# An antibody Fv against an HTH HARE-type domain

The target, an HTH HARE-type domain-containing protein from Candidatus Edwardsbacteria: MEIVRKAPAALNLLWKEGFFKKDKSIAEVETVLHEKGYNFGSATRKALERTKFLMQKGERGNRRFIQKHPYVEIKNEKHK

The starting antibody Fv: VH: QVQLQESGPGLVAPSQSLSITCTVSGFSLTDYNINWVRQPPGKGLEWLGMIYFNGRTGYNSALKSRLSISKDNSKSQVFLKMNSLHTDDTARYYCARFGSVKTPYWGQGTTLTVSS VL: DIVLTQSPASLSASVGETVTITCRASGNVQVSFAWYQQKQGKSPQLLVYYATLLADGVPSRFSGSGSGTQYSLKINSLQPDDFGSYYCQHSKGKPRTFGGGTKLEIK

Co-folded model of the target and the binder:
């Protein structure tokens, strides 16, 4: 399992684990990240709103997030 | 292959201290959190505490004053220390890699008996 | 601290039956919720994580449901291998806690 340092990478990890197979609130995302030992503050919300593999549902202030498709390994030029 | 193995003293007198070592293989302690869980004979599971990949710790509030969890990443070892033992601390003690992973790994557990 | 109230404490059922085990949390655990099976003399084994996802190798006759404070594990068409103890667990904050357990016995 890869250690993540920024919110976008953390969301990719959750996507890989199947967390977004059902829709999730921001509070649920923050709870699971805190359980893993991460705290990205407001960056979590920003990453959720910008993440391409997630579809957003609901109104501002009550958004939920669900994967558009199952996890696909994302090639990264900084891949170690 | 991922493995966790607990080792401890087996039998300890009341008021003494417990030290249990969890030795891991197949993964790095810098990449995973480790949890401690105990189970008294014939009873349910009780979470004791955890140590995060970055060395932060968290403890069961009821036991916090008596517990200390630490690790040595280079030796692949996690340590559970518990002070001021009571007969109620008699249990099987497990270390486990669980939480955010969908395939957690548990050790076999080691039995501690607290008896005079 | 969030307390998990698991029910029933014990349950007798026959092969082929469907059973449901419930777990109520004293506060919202935000789907940081899991179910474990424990066979006598063995370490616990994960069945369900994130409230609804089956762990690898777990048969589809197991299903988890719930959110917030109410969670359930359903076992359809019980098999001989399903008898044992079941525990719910939450992992929101500290302490993480287990429910009191349910012993599932053959009738």
């Amino acid at each position: 399992m890869e250690i993540v340092r920024k919110a976008p990478a953390a969301l990719n990890l959750l996507w890989k684990e199947g967390f977004f197979k059902k829709d999730k609130s921001i509070a649920e995302v923050e709870t699971v990240l805190h359980e893993k030992g991460y705290n990205f503050g407001s960056a979590t919300r920003k990453a959720l709103e910008r993440t391409k593999f997630l579809m957003q549902k609901g109104e501002r202030g009550n958004r939920r997030f669900i994967q558009k498709h199952p996890y696909v390994e994302i090639k990264n030029e900084k891949h170690k | 292959q991922v493995q966790l193995q607990e080792s401890g003293p087996g039998l300890v007198a009341p008021s003494q201290s417990l030290s249990i070592t969890c030795t891991v293989s197949g993964f790095s302690l810098t990449d995973y959190n480790i949890n401690w869980v105990r189970q008294p004979p014939g009873k349910g599971l009780e979470w004791l505490g955890m140590i995060y990949f970055n060395g932060r710790t968290g403890y069961n509030s009821a036991l916090k004053s008596r517990l200390s969890i630490s690790k040595d990443n280079s030796k692949s070892q996690v340590f559970l220390k518990m002070n001021s033992l009571h007969t109620d601390d008699t249990a099987r003690y497990y270390c486990a890699r669980f939480g955010s992973v969908k395939t957690p790994y548990w050790g076999q557990g080691t039995t501690l008996t607290v008896s005079s | 601290d969030i307390v998990l109230t698991q029910s029933p404490a014990s349950l007798s059922a026959s092969v082929g039956e469907t059973v449901t085990i419930t777990c109520r949390a004293s506060g919202n655990v935000q789907v940081s919720f899991a179910w474990y099976q424990q066979k006598q003399g063995k370490s616990p084994q994960l069945l369900v994580y994130y409230a609804t996802l089956l762990a690898d190798g777990v048969p589809s006759r197991f299903s988890g449901s719930g959110s917030g404070t109410q969670y359930s594990l359903k076992i359809n068409s019980l098999q001989p291998d399903d008898f044992g103890s079941y525990y719910c667990q939450h992992s929101k904050g500290k302490p993480r806690t287990f429910g009191g357990g349910t012993k599932l016995e053959i009738k």

The site combines helical residues, including Glu17, Glu28, Thr31, Glu35 and Lys36, with loop residues such as Ile3, Phe19, Lys22 and Gly37. Antibody residues carry H: or L: for the heavy or light chain, each numbered sequentially; target residues have no prefix. All structures and binding outcomes here come from computer models, not measurements. Each mutant is built from and compared with the reference, the best design so far.

## The light chain and the Glu17–Lys22 stretch

L:Gln30→Leu/L:Thr52→Asp changes a CDR-L1 residue lying against Ala27, Glu28 and Thr31, and a CDR-L2 residue touching Lys22. The mutant is predicted to bind better and becomes the reference. Leucine covers the same helical patch with a nonpolar surface, while aspartate forms a salt bridge with Lys22. Either could explain the gain.

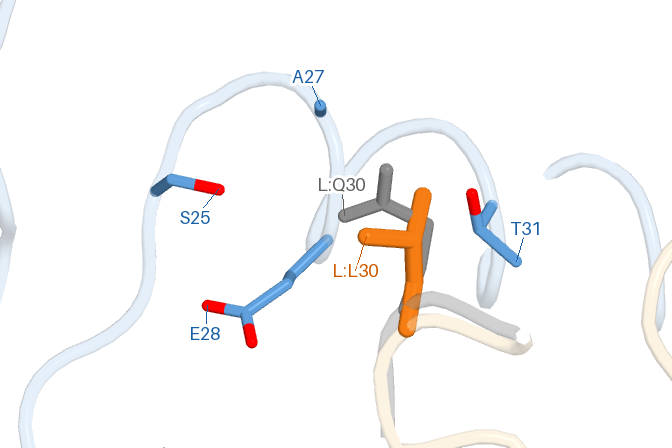
L:Gln30→Leu beside Ala27, Glu28 and Thr31, with the old side chain gray, the new one orange and target residues blue. Throughout, dashed lines are the polar contacts of just the one model drawn; the text goes by what most predictions agree on, which may be fewer bonds.

In L:Leu53→Phe/L:Arg96→Ile, the leucine touches Gly18, and the CDR-L3 arginine binds Glu35 by a salt bridge and a backbone hydrogen bond. Predicted binding is weaker. Phenylalanine also reaches Lys21, but isoleucine makes no lasting contact, so losing the hold on Glu35 is a plausible cause.

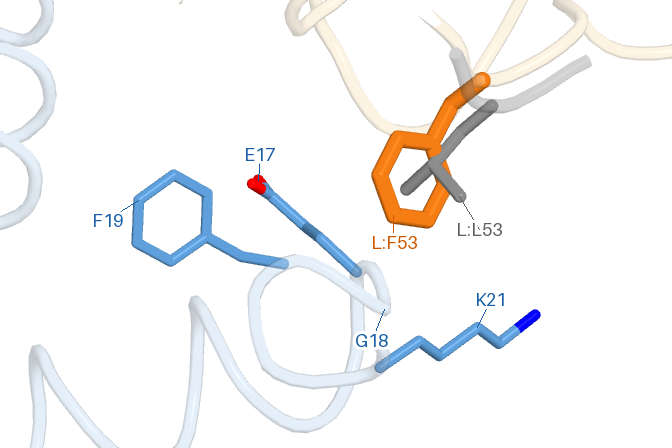
L:Leu53→Phe near Glu17, Gly18, Phe19 and Lys21.

L:Tyr50→Phe/L:Leu53→Phe repeats that leucine edit and alters a tyrosine that hydrogen-bonds to Glu17 and rests against Phe19 and Val32. This pair ranks worse. L:Phe53 shifts to Lys21 and Lys22. L:Phe50 keeps the hydrophobic contacts but lacks the hydroxyl for Glu17, and framework residue L:Tyr49 loses its bond to the Glu17 backbone, which may add to the cost.

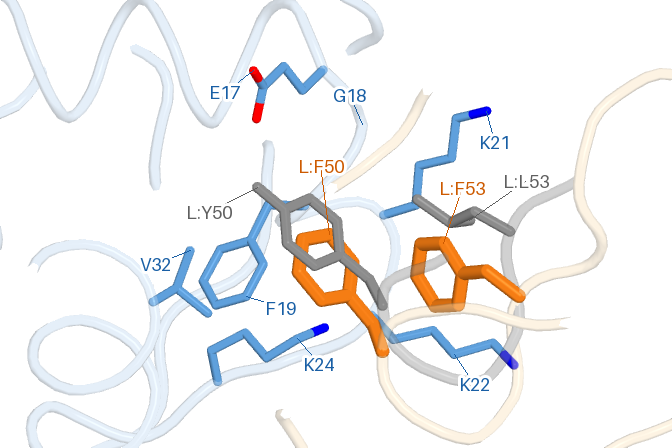
L:Tyr50→Phe/L:Leu53→Phe amid Glu17, Phe19, Lys21, Lys22 and Val32.

## The Lys36–Gly37 edge and CDR-L2

H:Asn33→Asp/H:Tyr52→Ala replaces a CDR-H1 residue hydrogen-bonded to the Lys36 backbone and a CDR-H2 ring lying over Lys36 and Gly37. The mutant is predicted to bind far worse, and the model cannot place it reliably. Aspartate cannot donate the amide's hydrogen bond and alanine offers little surface, but these explanations remain guesses.

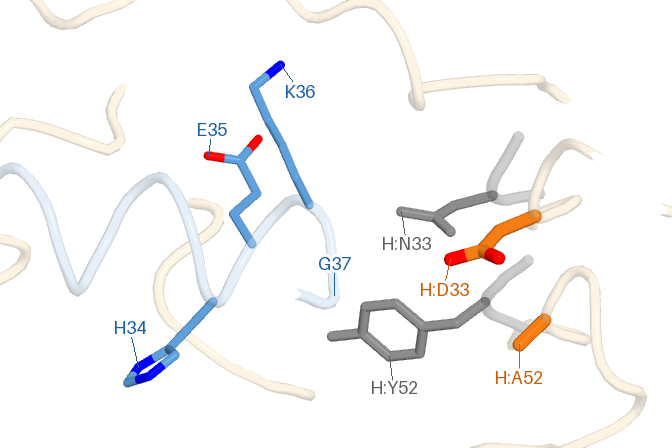
H:Asn33→Asp/H:Tyr52→Ala near Glu35, Lys36 and Gly37.

H:Thr57→Lys/L:Leu53→Ile pairs a CDR-H2 position off the interface with the Gly18 contact. Predicted binding is about the same, and the reference stays. Lysine finds no partner, and isoleucine touches Gly18 as leucine does.

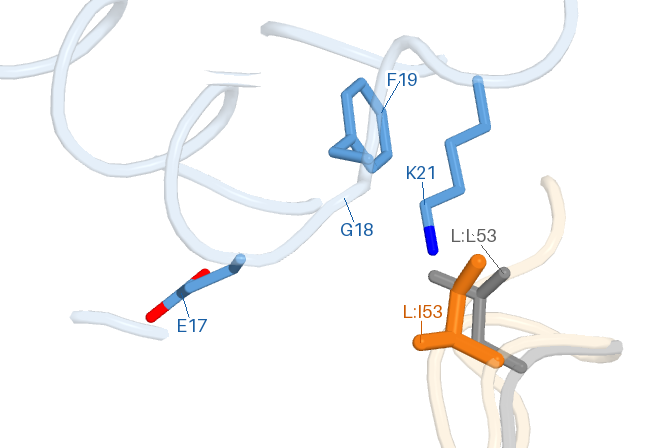
L:Leu53→Ile beside Gly18 and Phe19.

L:Leu53→Tyr/L:Lys94→Thr again changes the Gly18 contact, along with a CDR-L3 lysine that has no stable partner. The mutant ranks better and takes over as reference. Tyrosine lies against Phe19 and Lys22 and hydrogen-bonds to Lys24 and the backbone of Gly18, Phe19 and Lys22. Since L:Thr94 stays clear of the target, these bonds probably drive the gain, despite the loss of the L:Arg96 salt bridge.

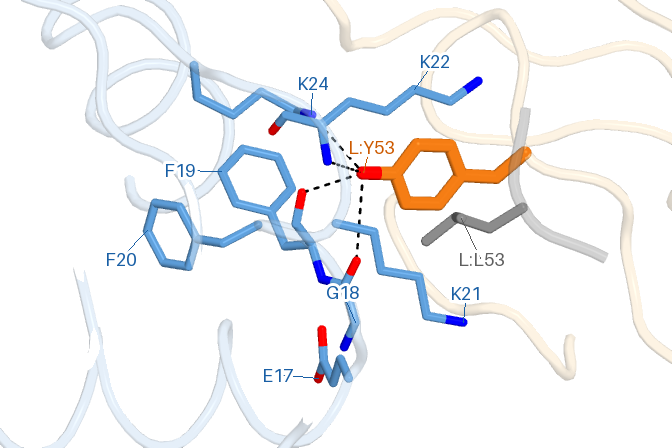
L:Leu53→Tyr among Gly18, Phe19, Lys22 and Lys24.

H:Asp31→Trp/L:Tyr53→Gln alters a CDR-H1 contact with Ile3 and replaces that hydrogen-bonding tyrosine. The combination is expected to hurt. Tryptophan still touches Ile3, but glutamine engages only Gly18, and L:Ser32 loses a hydrogen bond to Glu35. The thinner polar network may be responsible.

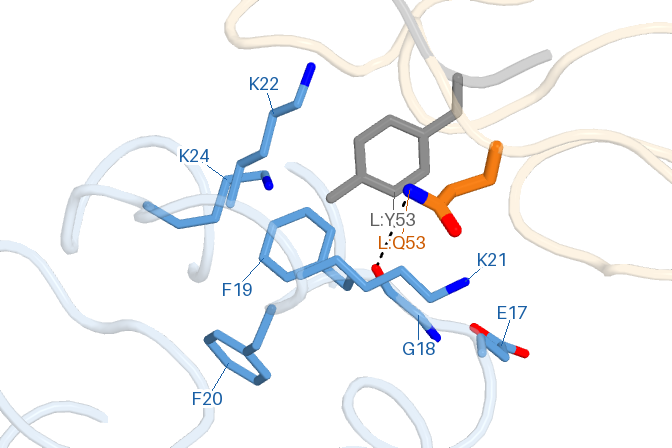
L:Tyr53→Gln near Gly18, Phe19, Lys22 and Lys24.

## Glu35 and the neighboring helix surface

H:Tyr32→Val/L:Ser91→Thr changes a CDR-H1 residue that touches Met1 and bonds to its backbone, and a CDR-L3 serine against Glu35. It ranks about level and is not kept. Valine only grazes Met1, while threonine hydrogen-bonds to Glu35. The effects may cancel, or both may be small.

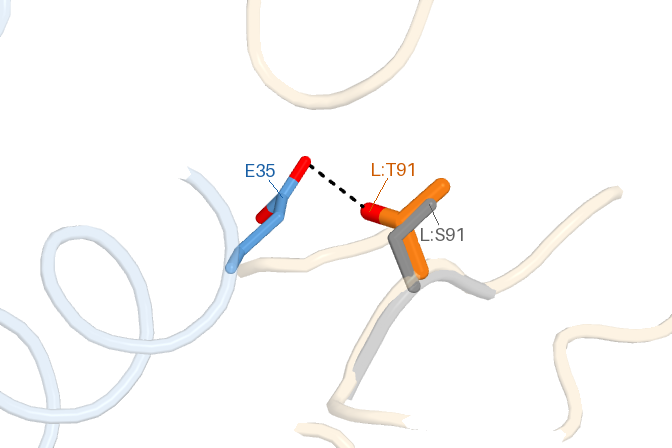
L:Ser91→Thr beside Glu35.

L:Tyr53→Asn/L:Ser91→Arg replaces the tyrosine spanning Gly18 to Lys24 and the same serine at Glu35. Predicted binding is stronger, making this the new reference. Arginine forms a salt bridge with Glu35, and asparagine bonds to the backbone of Glu17 and Gly18. L:Tyr49 regains its Glu17 bond, and H:Ser100 bonds to Lys36. The charge pair is a likely contributor, though it is not tested alone.

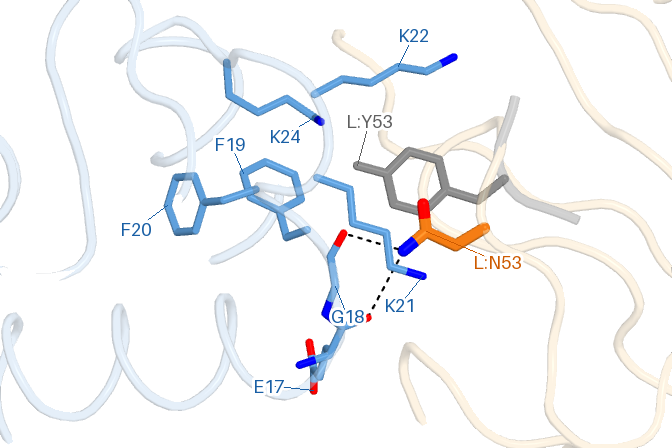
L:Tyr53→Asn near Glu17, Gly18, Phe19 and Lys22.

L:Leu30→Ser/L:Val31→Ala shrinks the CDR-L1 residues that together cover Lys24, Ala27, Glu28 and Thr31. The mutant ranks far worse. Serine retains only Glu28, and alanine touches Phe19 instead, suggesting that these side chains are too small to cover the helix.

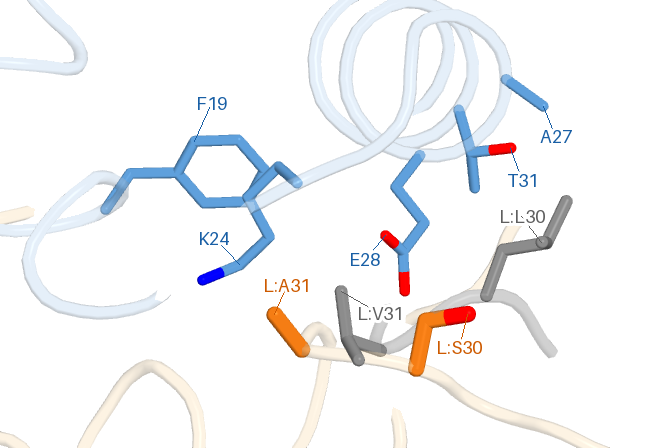
L:Leu30→Ser/L:Val31→Ala facing Phe19, Lys24, Ala27, Glu28 and Thr31.

H:Tyr32→Phe/L:Leu30→Thr changes a tyrosine that now only brushes Met1, and the leucine on the helix. The result is predicted to bind far worse. Phenylalanine contacts Met1, but threonine loses the target, and the L:Arg91 salt bridge disappears. Lost helix packing may unsettle the wider interface.

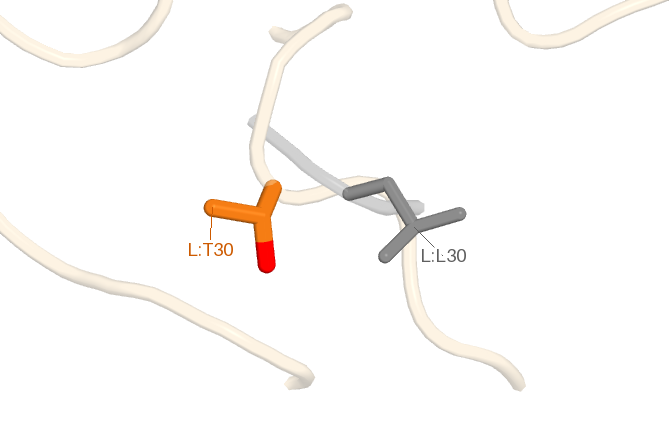
L:Leu30→Thr, with the old binder overlaid on the new pose and no target residue near enough to draw.

L:Arg91→Ser/L:Lys92→Arg edits the salt-bridge partner of Glu35 and a neighbor touching Thr31. These edits are expected to hurt. L:Arg92 keeps the Thr31 contact, while serine offers Glu35 a neutral hydrogen bond, supporting the idea that positive charge at L:91 matters.

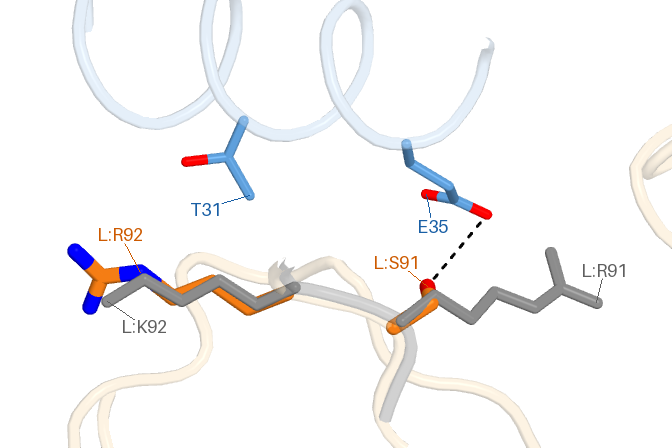
L:Arg91→Ser/L:Lys92→Arg beside Thr31 and Glu35.

H:Tyr32→His/L:Ser32→Glu changes the marginal Met1 contact and a CDR-L1 serine hydrogen-bonded to Glu35. Predicted binding is much weaker. Histidine touches Met1; glutamate reaches Thr31 and Val32 but brings negative charge close to Glu35, whose salt bridge switches from L:Arg91 to L:Arg96. Repulsion is the likely problem.

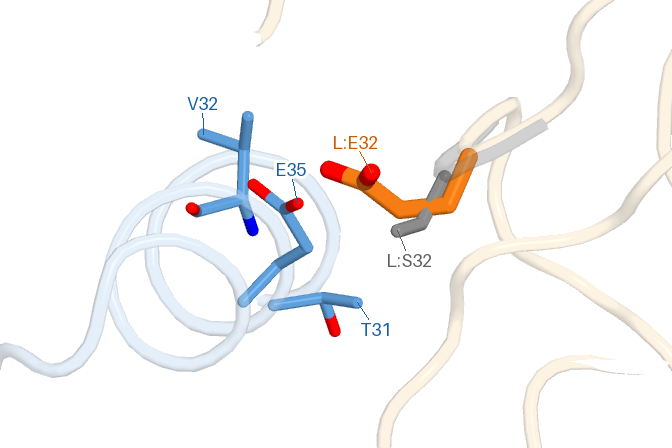
L:Ser32→Glu near Thr31, Val32 and Glu35.

## Both chains around the helix and its flanks

H:Tyr52→Asp/L:Arg91→Pro removes the ring over Lys36 and Gly37 and the arginine paired with Glu35. It ranks far worse, with no dependable model of the complex. Either loss could be responsible, and proline may also distort CDR-L3.

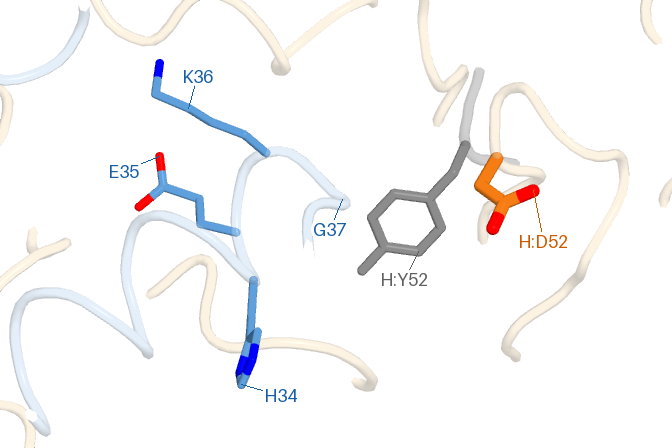
H:Tyr52→Asp near Lys36 and Gly37, with the mutant overlaid on the earlier pose.

In H:Arg56→Met/L:Val31→Pro, the CDR-H2 arginine bonds to the Gly37 backbone and the valine touches Lys24 and Glu28. The pair is expected to hurt greatly. Methionine scarcely reaches Gly37, proline meets Phe19, and the unedited L:Leu30 loses its helix contacts, perhaps because proline reshapes the loop.

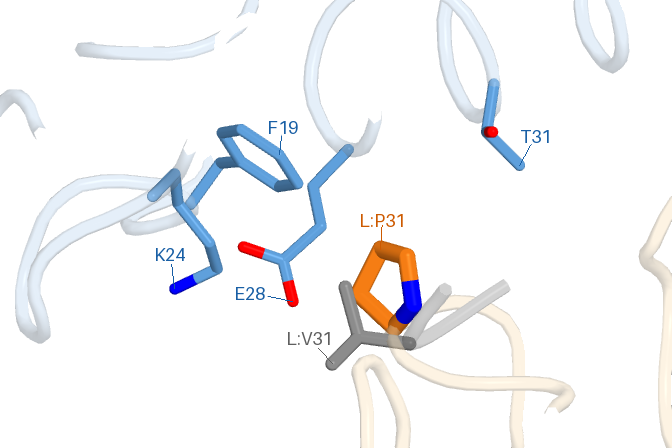
L:Val31→Pro near Phe19, Lys24, Glu28 and Thr31.

H:Ser100→Trp/L:Tyr50→Trp enlarges a CDR-H3 serine bonded to Glu35 and Lys36, and the tyrosine bonded to Glu17. The mutant is predicted to bind worse. H:Trp100 spreads across Met1, Leu13, Leu14, Leu33, Lys36 and Tyr38, and L:Trp50 adds Leu14. Neither keeps its predecessor's hydrogen bonding, and the extra surface apparently does not compensate.

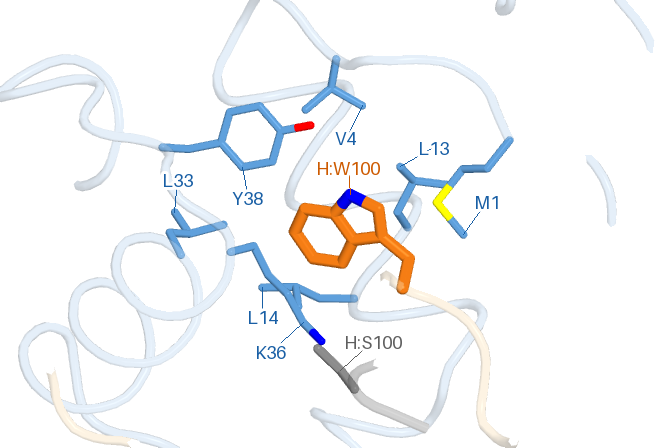
H:Ser100→Trp among Met1, Leu13, Leu14, Leu33, Lys36 and Tyr38, with the old binder overlaid on the new pose.

H:Asp31→Asn/L:Leu30→Ile makes conservative edits at the Ile3 contact and the Ala27, Glu28 and Thr31 patch. Predicted binding is far weaker. Asparagine keeps Ile3, but isoleucine holds only Glu28, and the light chain loses contacts with Gly18, Lys22 and Thr31 elsewhere. Isoleucine branches nearer the backbone than leucine, which may spoil the fit.

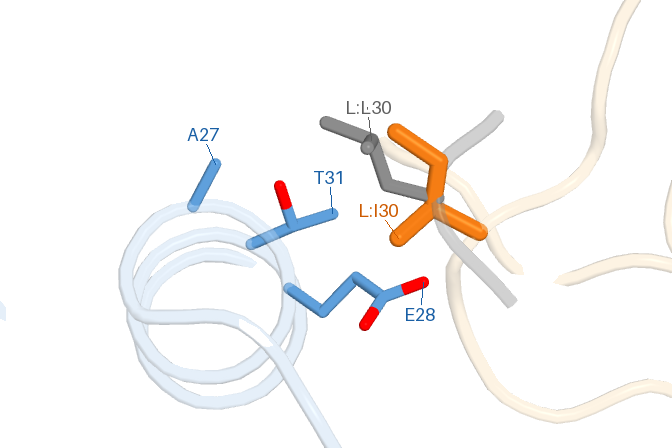
L:Leu30→Ile facing Ala27, Glu28 and Thr31.

H:Asp31→Pro/L:Tyr50→Arg changes the Ile3 contact and the tyrosine spanning Glu17, Phe19 and Val32. This mutant ranks worse. Proline still touches Ile3. Arginine forms a salt bridge with Glu17 but approaches the positive Lys36, and nearby contacts with Lys22 and Lys24 vanish, probably offsetting the new attraction.

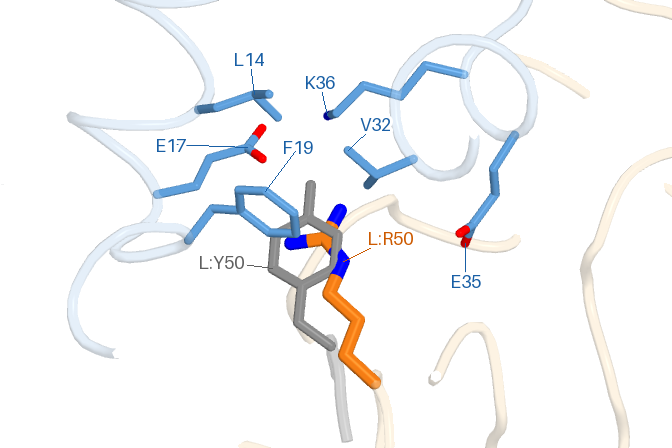
L:Tyr50→Arg among Glu17, Phe19, Val32 and Lys36.

## The resulting interface

The best design carries L:Gln30→Leu/L:Thr52→Asp/L:Leu53→Asn/L:Ser91→Arg/L:Lys94→Thr and an unchanged heavy chain. It is predicted to bind far better than the start, with a confidently modelled interface.

Its sequence: VH: QVQLQESGPGLVAPSQSLSITCTVSGFSLTDYNINWVRQPPGKGLEWLGMIYFNGRTGYNSALKSRLSISKDNSKSQVFLKMNSLHTDDTARYYCARFGSVKTPYWGQGTTLTVSS VL: DIVLTQSPASLSASVGETVTITCRASGNVLVSFAWYQQKQGKSPQLLVYYADNLADGVPSRFSGSGSGTQYSLKINSLQPDDFGSYYCQHRKGTPRTFGGGTKLEIK

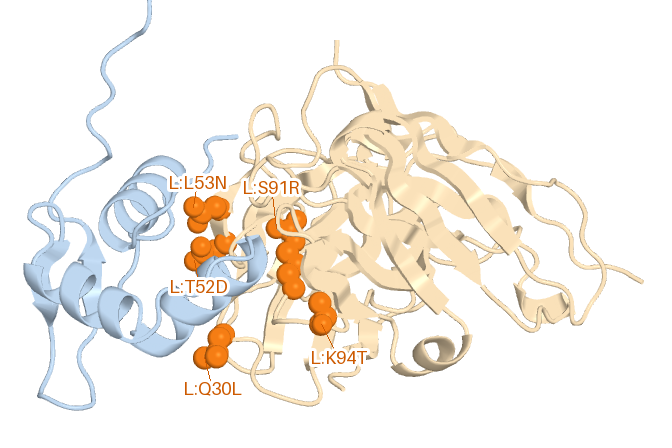
The final complex, with the target pale blue, the binder pale orange and side chains that differ from the start as orange spheres.

## What the target favors

Every mutant combines edits, so individual preferences are inferred. The predictions favor leucine at L:30 and valine at L:31 over the Lys24–Thr31 surface; mutants with smaller or β-branched replacements for that leucine all rank far worse. Glu35 suits arginine at L:91, supported by L:Ser32 and L:Arg96, and Lys22 suits aspartate at L:52.

Tyrosine at L:50 supplies both a ring for Phe19 and Val32 and a hydroxyl for Glu17. L:53 appears to suit a side chain that bonds to the backbone around Gly18, as asparagine and tyrosine do, although the glutamine mutant shows that polarity alone is no guarantee.

On the heavy chain, the predictions favor keeping H:Asn33, H:Tyr52 and H:Arg56 along Lys36 and Gly37, and a small polar residue at H:100. They disfavor negative charge beside Glu35, positive charge at L:50 near Lys36, proline at L:31 or L:91, and bulk gained at the expense of hydrogen bonds.